Scientist: Which surface of the target does the binder cover? The target is a DUF2795 domain-containing protein from Actinomycetota, and the binder is an antibody Fv.

Colleague: It covers two helices and the loop beside one of them. The first helix offers Asp18, Thr21 and Glu22, the loop offers Arg24 and Tyr25, and the second helix runs from Arg46 to Asn57, with Arg49, Tyr50, Ala53 and Thr54 along it. Acids and bases sit close together around a small, less polar patch. Every structure and every ranking here is computed; nothing has been measured in an assay, so real binding remains unknown.

Scientist: These are the sequences. Binder residues carry H: or L:, target residues have no prefix, and numbering is sequential along each chain.
Target: MALKVEELRDEYMDRLLDRITEVRYPSKELLDRAENLAYTPEQAERLVRYLIATVENARYPSHQLMDRVERILFGIPGR
Starting design: VH: EVQLEESGPELVRPGTSVKISCKASGYTFTDAFIGWVKQRPGHGFEWIGDIDPLTGEITNNEKFRGKAILTADTSSSTAYMQLSSLTSEDSAVYFCARVGILLREVKYWGQGTSVTVSS VL: DIVLTQAAFSNPVTLGASASISCRSSKSLQTLAGIDLFYWYLQKPGQSPQLLIYQGSYRYSGAPDRFSGSGSGTDFTLRISRVEAEDVGVYYCAQGIELLPTFGGGTKLEIK

Scientist: The first variant combines H:Asp52Ala in CDR-H2 with H:Ile101Arg + H:Leu102Phe in CDR-H3. How does it compare with the parent sequence?

Colleague: It comes out far behind in the prediction, and no reliable pose emerges. In the parent sequence, H:Asp52 forms a salt bridge with Arg24 and a hydrogen bond with Tyr60. H:Ile101 packs against Arg24, and H:Leu102 reaches Thr21, Pro26, Thr54 and Leu65. Alanine gives up the negative charge and H:Ile101Arg brings a positive one towards Arg24, so charge is a likely part of the problem. The parent sequence stays.

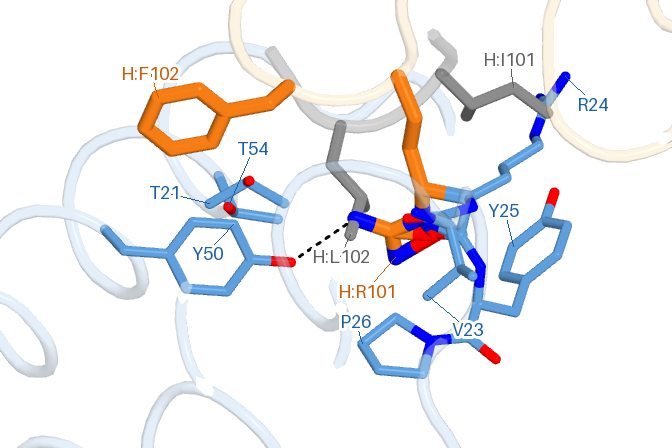
Close-up of H:Leu102Phe and H:Ile101Arg, old side chains gray and new ones orange, with target residues including Arg24, Tyr50 and Thr54 in blue. Throughout, dashed lines are the polar contacts of just the one model drawn; the discussion ignores those that don't recur across predictions.

Scientist: What about H:Phe33Tyr in CDR-H1 + H:Asp50Ser + H:Asp52Gly in CDR-H2?

Colleague: This variant is expected to be a much weaker binder, again without a pose to trust. H:Phe33 packs on Arg59, H:Asp50 forms a salt bridge with Arg59, and H:Asp52 pairs with Arg24 as before. Two acids that face arginines disappear together, which probably costs attraction, though the edits can't be separated. The parent sequence is unchanged.

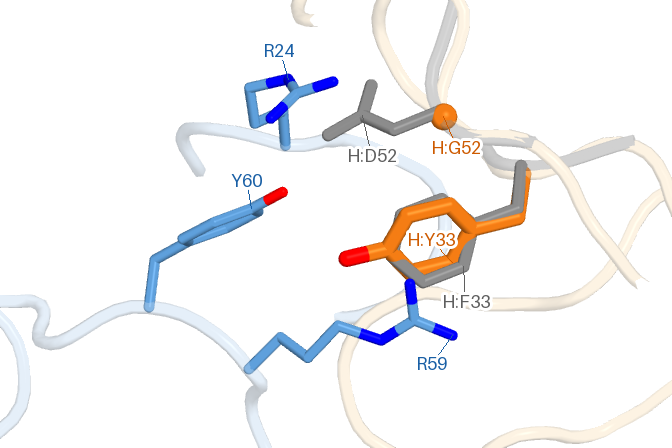
Close-up of H:Phe33Tyr and H:Asp52Gly, the variant laid onto the earlier design's pose, with Arg24, Arg59 and Tyr60 of the target.

Scientist: Next is H:Leu54Glu in CDR-H2 + H:Ile101Thr in CDR-H3 + L:Leu32Ser in CDR-L1.

Colleague: It comes out ahead in the prediction, by a plain margin, and becomes the parent sequence. H:Leu54 only packs on Arg24; H:Glu54 keeps that contact and adds a salt bridge with Arg24 and a hydrogen bond with Tyr25. H:Thr101 still packs on Arg24. L:Ser32 keeps a hydrogen bond with Glu56 but loses leucine's packing. An acid beside Arg24 is a plausible source of the gain, but the three edits arrive together.

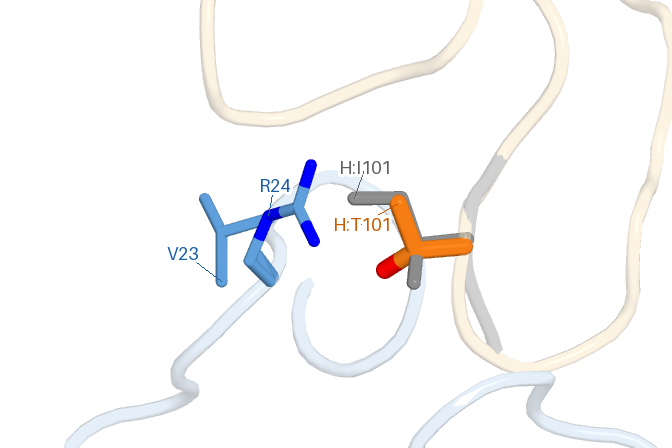
Close-up of H:Ile101Thr with target residues Val23 and Arg24.

Scientist: From that parent sequence, what do H:Asp31Glu in CDR-H1 + H:Thr55Leu in CDR-H2 + L:Gln55Leu in CDR-L2 do?

Colleague: They leave the variant far behind in the prediction, with no dependable pose. H:Asp31 packs on Val23, H:Thr55 makes only slight contact with Tyr60, and L:Gln55 packs on Tyr50. Glutamate keeps the charge of H:Asp31 but is longer, so size may matter there; the two leucines also remove polar groups. The parent sequence stands.

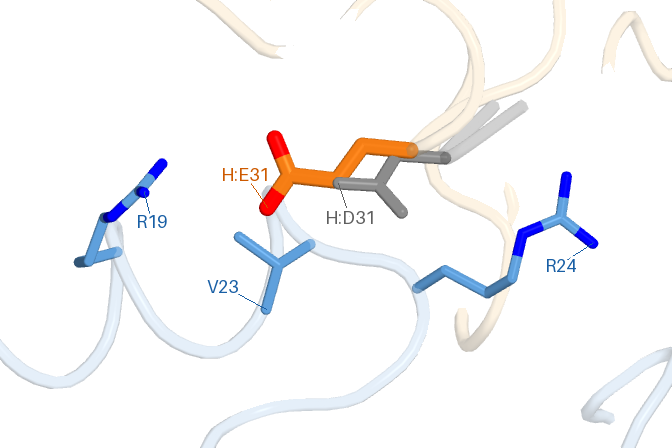
Close-up of H:Asp31Glu with target residues Arg19, Val23 and Arg24.

Scientist: And H:Asp31Leu + H:Tyr108Trp in CDR-H3 + L:Leu37Phe in CDR-L1?

Colleague: A much weaker binder is expected, and the model finds no convincing pose. H:Tyr108 both packs on and hydrogen-bonds with Glu22, while L:Leu37 has only a marginal contact with Asn57. Tryptophan stays aromatic but lacks tyrosine's hydroxyl, which may explain part of the loss. H:Asp31Leu also removes a charge, so blame is shared. The parent sequence is kept.

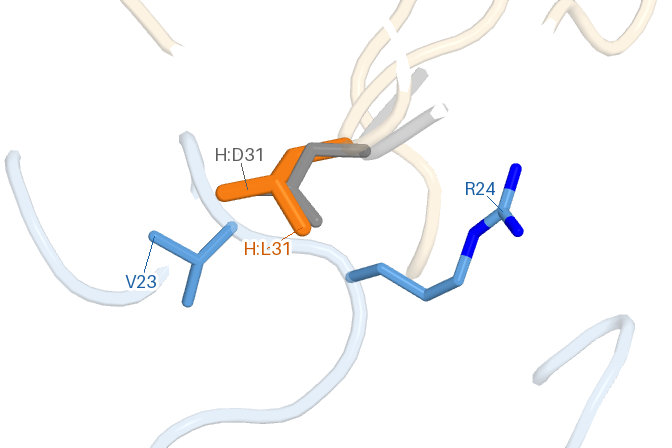
Close-up of H:Asp31Leu with target residues Val23 and Arg24.

Scientist: The next variant carries H:Glu54Asn in CDR-H2 + L:Ser32Arg in CDR-L1 + L:Ser61Glu in CDR-L2.

Colleague: It falls far behind in the prediction, and its pose can't be relied on. H:Glu54 holds Arg24 through packing and a salt bridge, and also hydrogen-bonds with Tyr25. Asparagine is polar but uncharged, so it can't replace that salt bridge. L:Ser32 hydrogen-bonds with Glu56, and L:Ser61 lies at the edge of Arg15. On charge alone, both of those edits look favorable, so the contacts don't fully explain the result. The parent sequence remains.

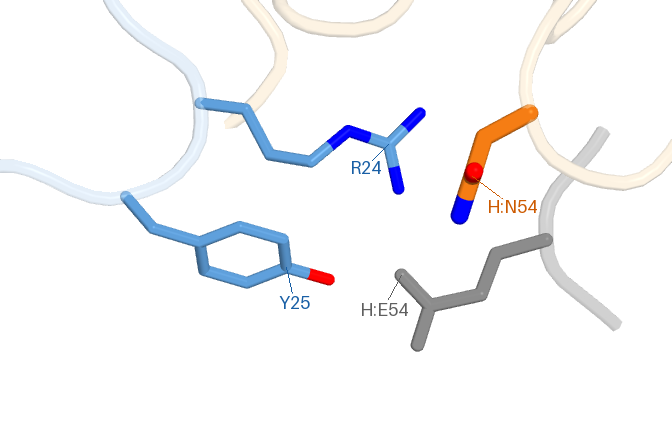
Close-up of H:Glu54Asn with target residues Arg24 and Tyr25.

Scientist: How does H:Asp31Leu fare with H:Glu105Asp + H:Tyr108Ser, both in CDR-H3?

Colleague: Poorly: the variant is expected to be a far weaker binder, with no trustworthy pose. H:Glu105 has little contact with Thr21 and Tyr50, so the more telling contacts belong to H:Asp31, on Val23, and H:Tyr108, on Glu22. Serine has a hydroxyl but no aromatic ring, which suggests that H:Tyr108 needs both features. The parent sequence does not change.

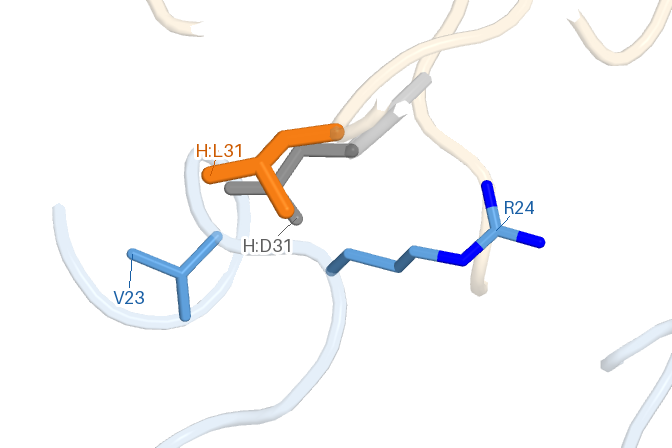
Close-up of H:Asp31Leu with target residues Val23 and Arg24, in the variant that also carries H:Glu105Asp and H:Tyr108Ser.

Scientist: Now three edits in CDR-H3: H:Gly100Thr + H:Leu102Val + H:Lys107Arg.

Colleague: This variant comes out far ahead in the prediction and is the new parent sequence. H:Gly100 has no lasting contact, whereas H:Thr100 packs on Glu22. H:Leu102 spans Thr21, Pro26, Thr54 and Leu65; H:Val102 packs instead on Tyr50, Ala53 and Thr54. H:Lys107 forms salt bridges with Asp18 and Glu22. H:Arg107 keeps the one with Glu22 and adds hydrogen bonds with Thr21 and the backbone of Asp18.

The whole pose shifts too: L:Tyr60 gains contacts with Asp18 and Glu22, while H:Glu57 and H:Thr59 lose theirs. Arginine's larger polar group probably suits this acidic corner, but no single edit can claim the gain.

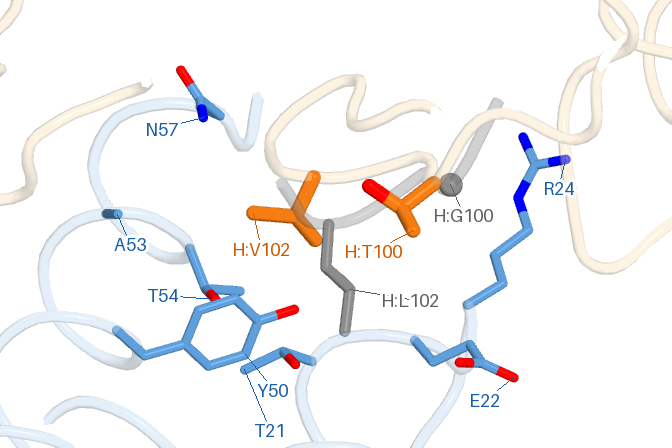
Close-up of H:Leu102Val and H:Gly100Thr with target residues including Glu22, Tyr50, Ala53 and Thr54.

Scientist: With that as the parent sequence, what happens with H:Phe33Trp in CDR-H1 + H:Glu54Lys in CDR-H2 + H:Tyr108Thr in CDR-H3?

Colleague: It comes out behind in the prediction, plainly rather than drastically. H:Lys54 still packs on Arg24 and hydrogen-bonds with Tyr25, but the salt bridge gives way to two positive charges side by side. H:Thr108 loses both of tyrosine's contacts with Glu22, and H:Trp33 loses a slight touch on Arg24. Repulsion at Arg24 is a reasonable partial explanation. The parent sequence holds.

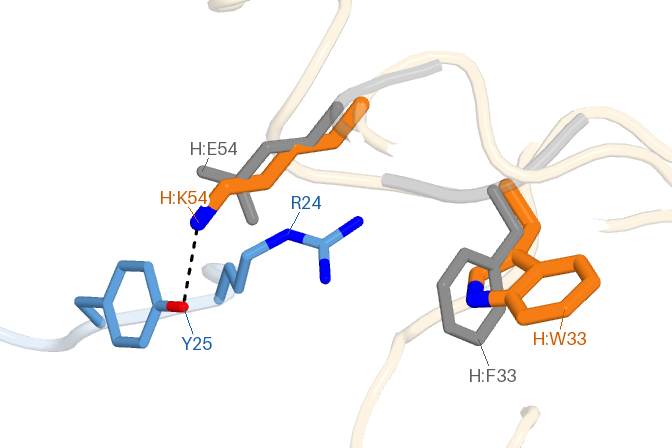
Close-up of H:Glu54Lys and H:Phe33Trp with target residues Arg24 and Tyr25.

Scientist: Then H:Thr30Glu + H:Asp31Pro in CDR-H1, with L:Ser61Gln in CDR-L2?

Colleague: A far weaker binder is expected, and the pose is unreliable. The backbone of H:Thr30 hydrogen-bonds with Arg24, and H:Asp31 now packs on Arg24. The backbone of L:Ser61 bonds with Asp18, while the residue also packs on Arg15. Proline removes the charge of H:Asp31 and stiffens the loop, which may disturb this contact region. The parent sequence stays in place.

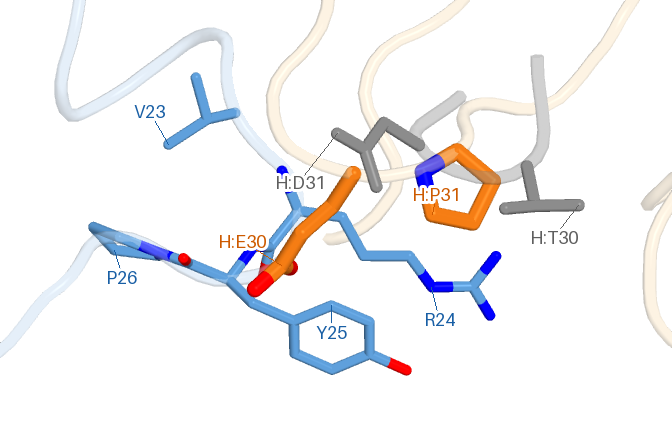
Close-up of H:Thr30Glu and H:Asp31Pro, the variant laid onto the earlier design's pose, with target residues including Val23, Arg24 and Tyr25.

Scientist: What does H:Val102Leu in CDR-H3 do alongside L:Tyr60Arg in CDR-L2 + L:Gly96Ser in CDR-L3?

Colleague: The variant is expected to be a weaker binder, by a plain margin. H:Leu102 leaves Tyr50 and Ala53 for Ile20, Pro26 and Leu65, keeping only Thr54. L:Arg60 loses tyrosine's contacts with Asp18 and Glu22, even though its charge should suit them. The backbone of L:Ser96 gains a hydrogen bond with Asn57. The pose moves, and H:Arg107 gives up its bonds to Thr21 and Asp18. Valine's smaller size may favor the better pose, but that isn't isolated here. The parent sequence is retained.

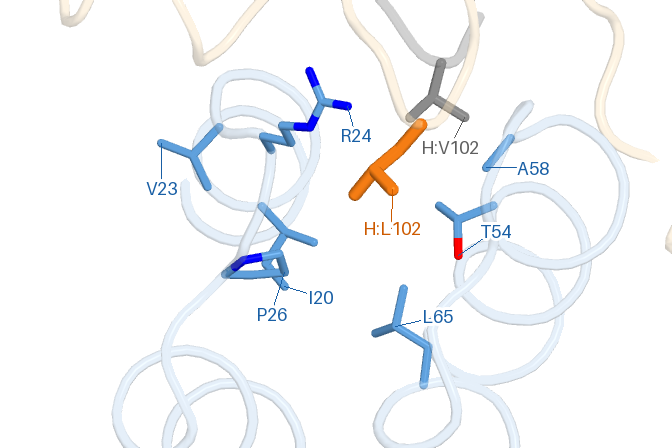
Close-up of H:Val102Leu with target residues including Ile20, Pro26, Thr54 and Leu65.

Scientist: Consider L:Thr31Asn in CDR-L1 + L:Ile97Leu + L:Leu100Pro in CDR-L3.

Colleague: It comes out ahead in the prediction, by a plain margin, and is carried forward as the parent sequence. None of the three residues has a steady target contact before or after. Elsewhere, L:Arg59 gains a salt bridge with Glu11. An indirect effect on the light chain is possible, but the contacts don't show how these edits would produce it.

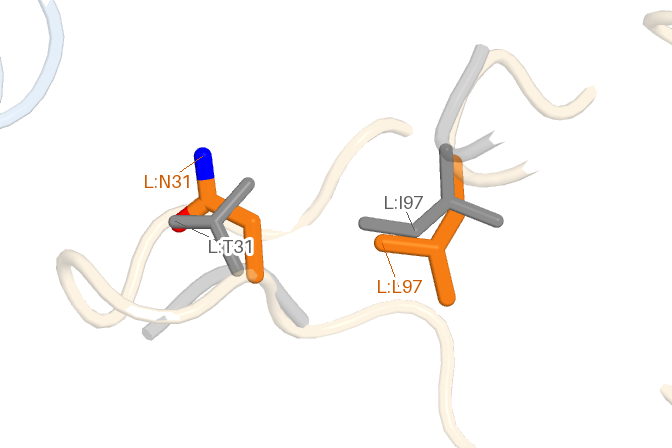
Close-up of L:Thr31Asn and L:Ile97Leu, with no target residue close enough to be drawn.

Scientist: And H:Thr55Asn in CDR-H2 + L:Asp36Asn + L:Phe38Leu in CDR-L1?

Colleague: This one is level with the parent sequence in the prediction, which therefore stays. None of these positions holds a steady target contact, old or new, so a negligible effect is unsurprising.

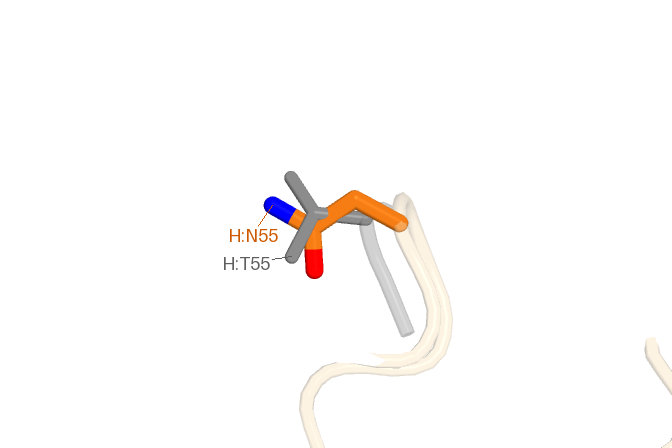
Close-up of H:Thr55Asn, with no target residue close enough to be drawn.

Scientist: What about H:Glu54Leu in CDR-H2 + H:Val102Leu in CDR-H3 + L:Ala33Ser in CDR-L1?

Colleague: It comes out far behind in the prediction, without a credible pose. H:Glu54Leu gives up the charge that pairs with Arg24, a likely cost. H:Val102 packs on Tyr50, Ala53 and Thr54. L:Ala33 packs on Ile52 and Ala53, and its backbone hydrogen-bonds with Arg49. All three positions matter in the model, so the loss can't be divided among them. The parent sequence persists.

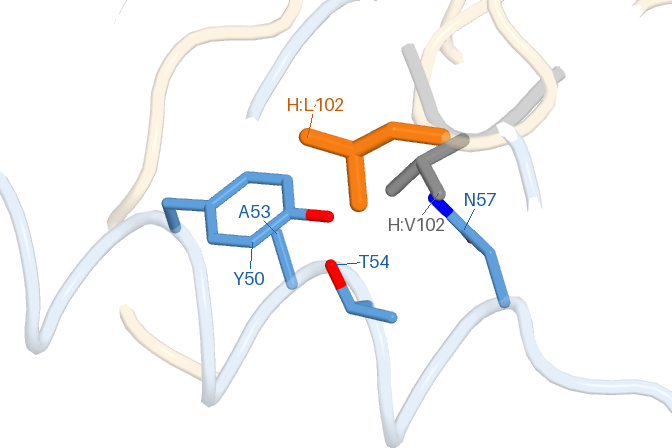
Close-up of H:Val102Leu with target residues Tyr50, Ala53, Thr54 and Asn57.

Scientist: Suppose H:Glu54 is left alone, and the variant has H:Val102Leu + L:Ala33Ser + L:Tyr60His in CDR-L2.

Colleague: It is still expected to be a far weaker binder, and no firm pose appears. So these edits do badly even with H:Glu54 in place. L:Tyr60 packs on Asp18 and hydrogen-bonds with Glu22; histidine is smaller and lacks the phenol, which may weaken that contact. The parent sequence is untouched.

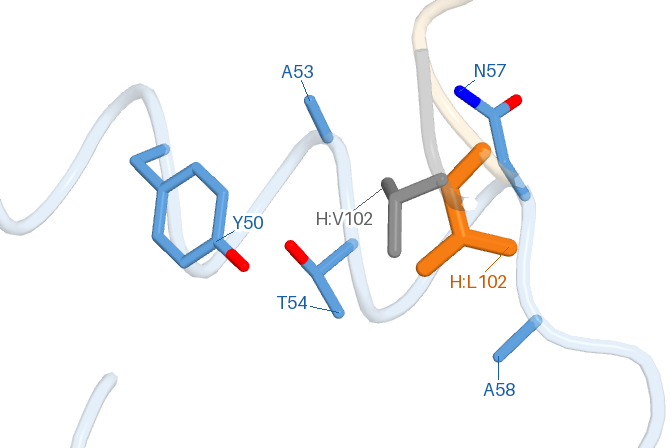
Close-up of H:Val102Leu with target residues including Tyr50, Ala53, Thr54 and Ala58, in the variant that also carries L:Tyr60His.

Scientist: Next, H:Thr30Tyr in CDR-H1 + H:Arg107Tyr in CDR-H3 + L:Tyr54Glu, a light-chain framework position.

Colleague: The variant falls far behind in the prediction, although its pose is resolved. H:Tyr30 keeps the backbone bond to Arg24. H:Tyr107 still packs on Asp18, Thr21 and Glu22 but loses arginine's salt bridge and hydrogen bonds. L:Tyr54 hydrogen-bonds with both Asp18 and Arg46; glutamate pairs with Arg46 but sits near Asp18 with the same charge. Lost attraction and new repulsion probably both count. The parent sequence remains the reference.

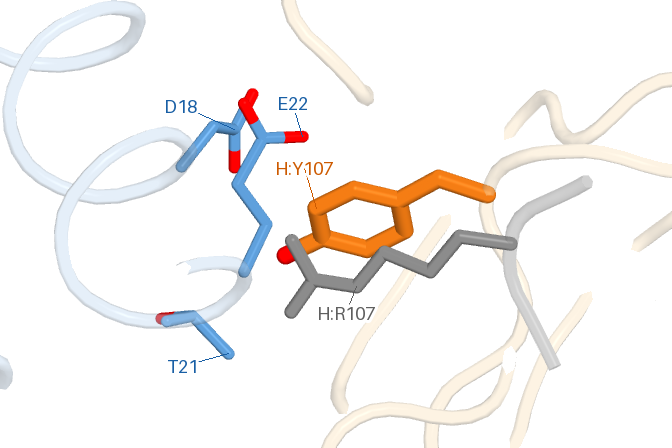
Close-up of H:Arg107Tyr with target residues Asp18, Thr21 and Glu22.

Scientist: Does the opposite charge do better, in L:Ser32Tyr + L:Gly34Gln in CDR-L1 + L:Tyr54Arg?

Colleague: No, this variant also comes out far behind in the prediction. L:Arg54 pairs with Asp18 but now crowds Arg46 with a like charge. Between an acid and a base, a neutral tyrosine seems the safer choice. L:Tyr32 packs on Ala53 and Glu56, and L:Gln34 gains contacts with Arg49, yet these additions don't rescue the ranking. H:Arg107 also loses its salt bridge with Glu22. The parent sequence is kept.

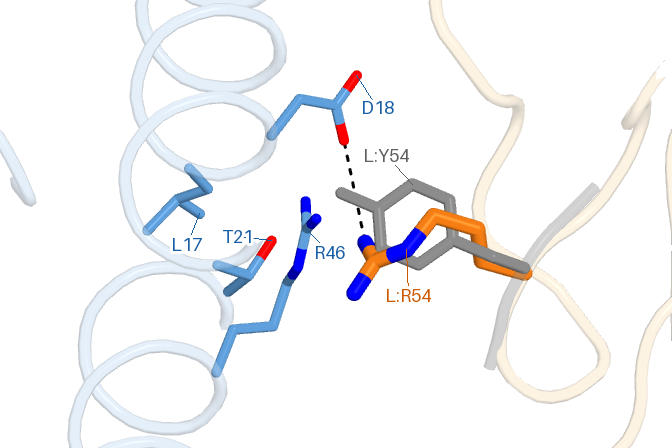
Close-up of L:Tyr54Arg with target residues Leu17, Asp18, Thr21 and Arg46.

Scientist: And H:Asp52Asn in CDR-H2 + L:Tyr58Gly + L:Arg59Pro in CDR-L2?

Colleague: A far weaker binder is expected, with no reliable pose. H:Asp52 forms a salt bridge with Arg24, L:Tyr58 packs on Arg46, and L:Arg59 pairs with Glu11 while its backbone bonds with Arg15. Asparagine is close to aspartate in size but uncharged, so charge again looks important. The other two edits strip away large side chains, and their shares can't be told apart. The parent sequence is not replaced.

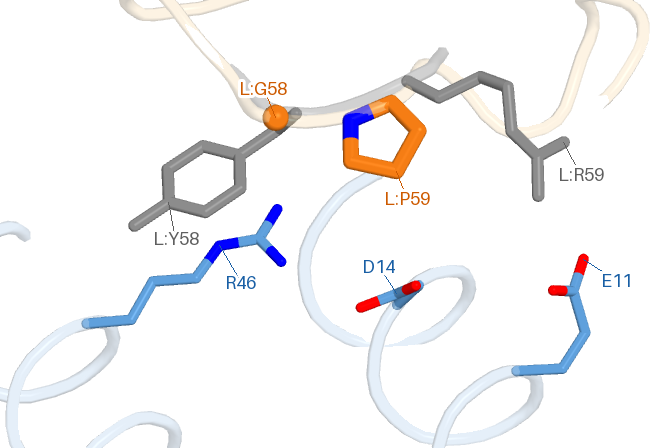
Close-up of L:Arg59Pro and L:Tyr58Gly, the variant laid onto the earlier design's pose, with target residues Glu11, Asp14 and Arg46.

Scientist: Which design is the overall best, then?

Colleague: The one carrying H:Leu54Glu + H:Gly100Thr + H:Ile101Thr + H:Leu102Val + H:Lys107Arg and L:Thr31Asn + L:Leu32Ser + L:Ile97Leu + L:Leu100Pro. It comes out far ahead of the starting design in the prediction.
Final design: VH: EVQLEESGPELVRPGTSVKISCKASGYTFTDAFIGWVKQRPGHGFEWIGDIDPETGEITNNEKFRGKAILTADTSSSTAYMQLSSLTSEDSAVYFCARVTTVLREVRYWGQGTSVTVSS VL: DIVLTQAAFSNPVTLGASASISCRSSKSLQNSAGIDLFYWYLQKPGQSPQLLIYQGSYRYSGAPDRFSGSGSGTDFTLRISRVEAEDVGVYYCAQGLELPPTFGGGTKLEIK

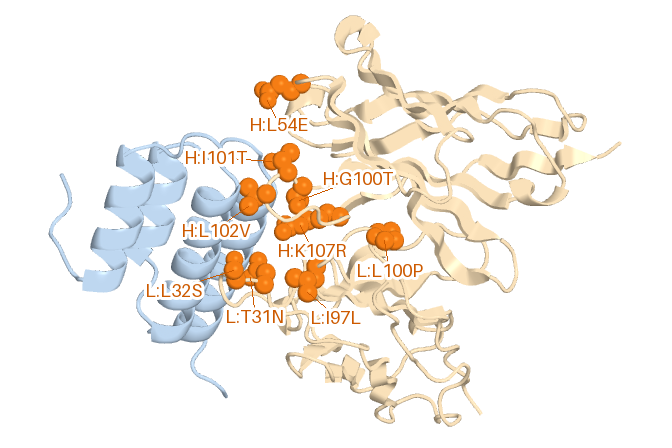
The whole final complex, target pale blue and binder pale orange, with the side chains that differ from the start as orange spheres.

Scientist: What does this target want from a binder?

Colleague: The predictions favor acids facing Arg24. H:Asp52 fares badly as alanine, glycine or asparagine, and H:Glu54 as asparagine, lysine or leucine, always with other edits present. H:Asp31 belongs to the same region, and glutamate, leucine and proline all appear in losing variants.

Around Asp18 and Glu22, they favor a base at H:107, with arginine in the best design, and tyrosine at H:108, where tryptophan, serine and threonine all accompany losses. Tyrosine also looks preferable at L:60. L:Tyr54 should stay neutral and polar, since either charge meets a like charge on Asp18 or Arg46.

Over Tyr50, Ala53 and Thr54, a compact, nonpolar H:Val102 looks best in the current pose. The light chain adds small residues at L:32 and L:33, near Glu56 and Arg49, and L:Arg59 opposite Glu11.

What to avoid is placing like charges together, trading a charged partner for a neutral one, or enlarging side chains that already fit. Positions without target contact are freer, though they can still shift the ranking for reasons the contacts don't reveal. Since edits came in threes, each of these lessons is a lead to test singly, not a settled rule.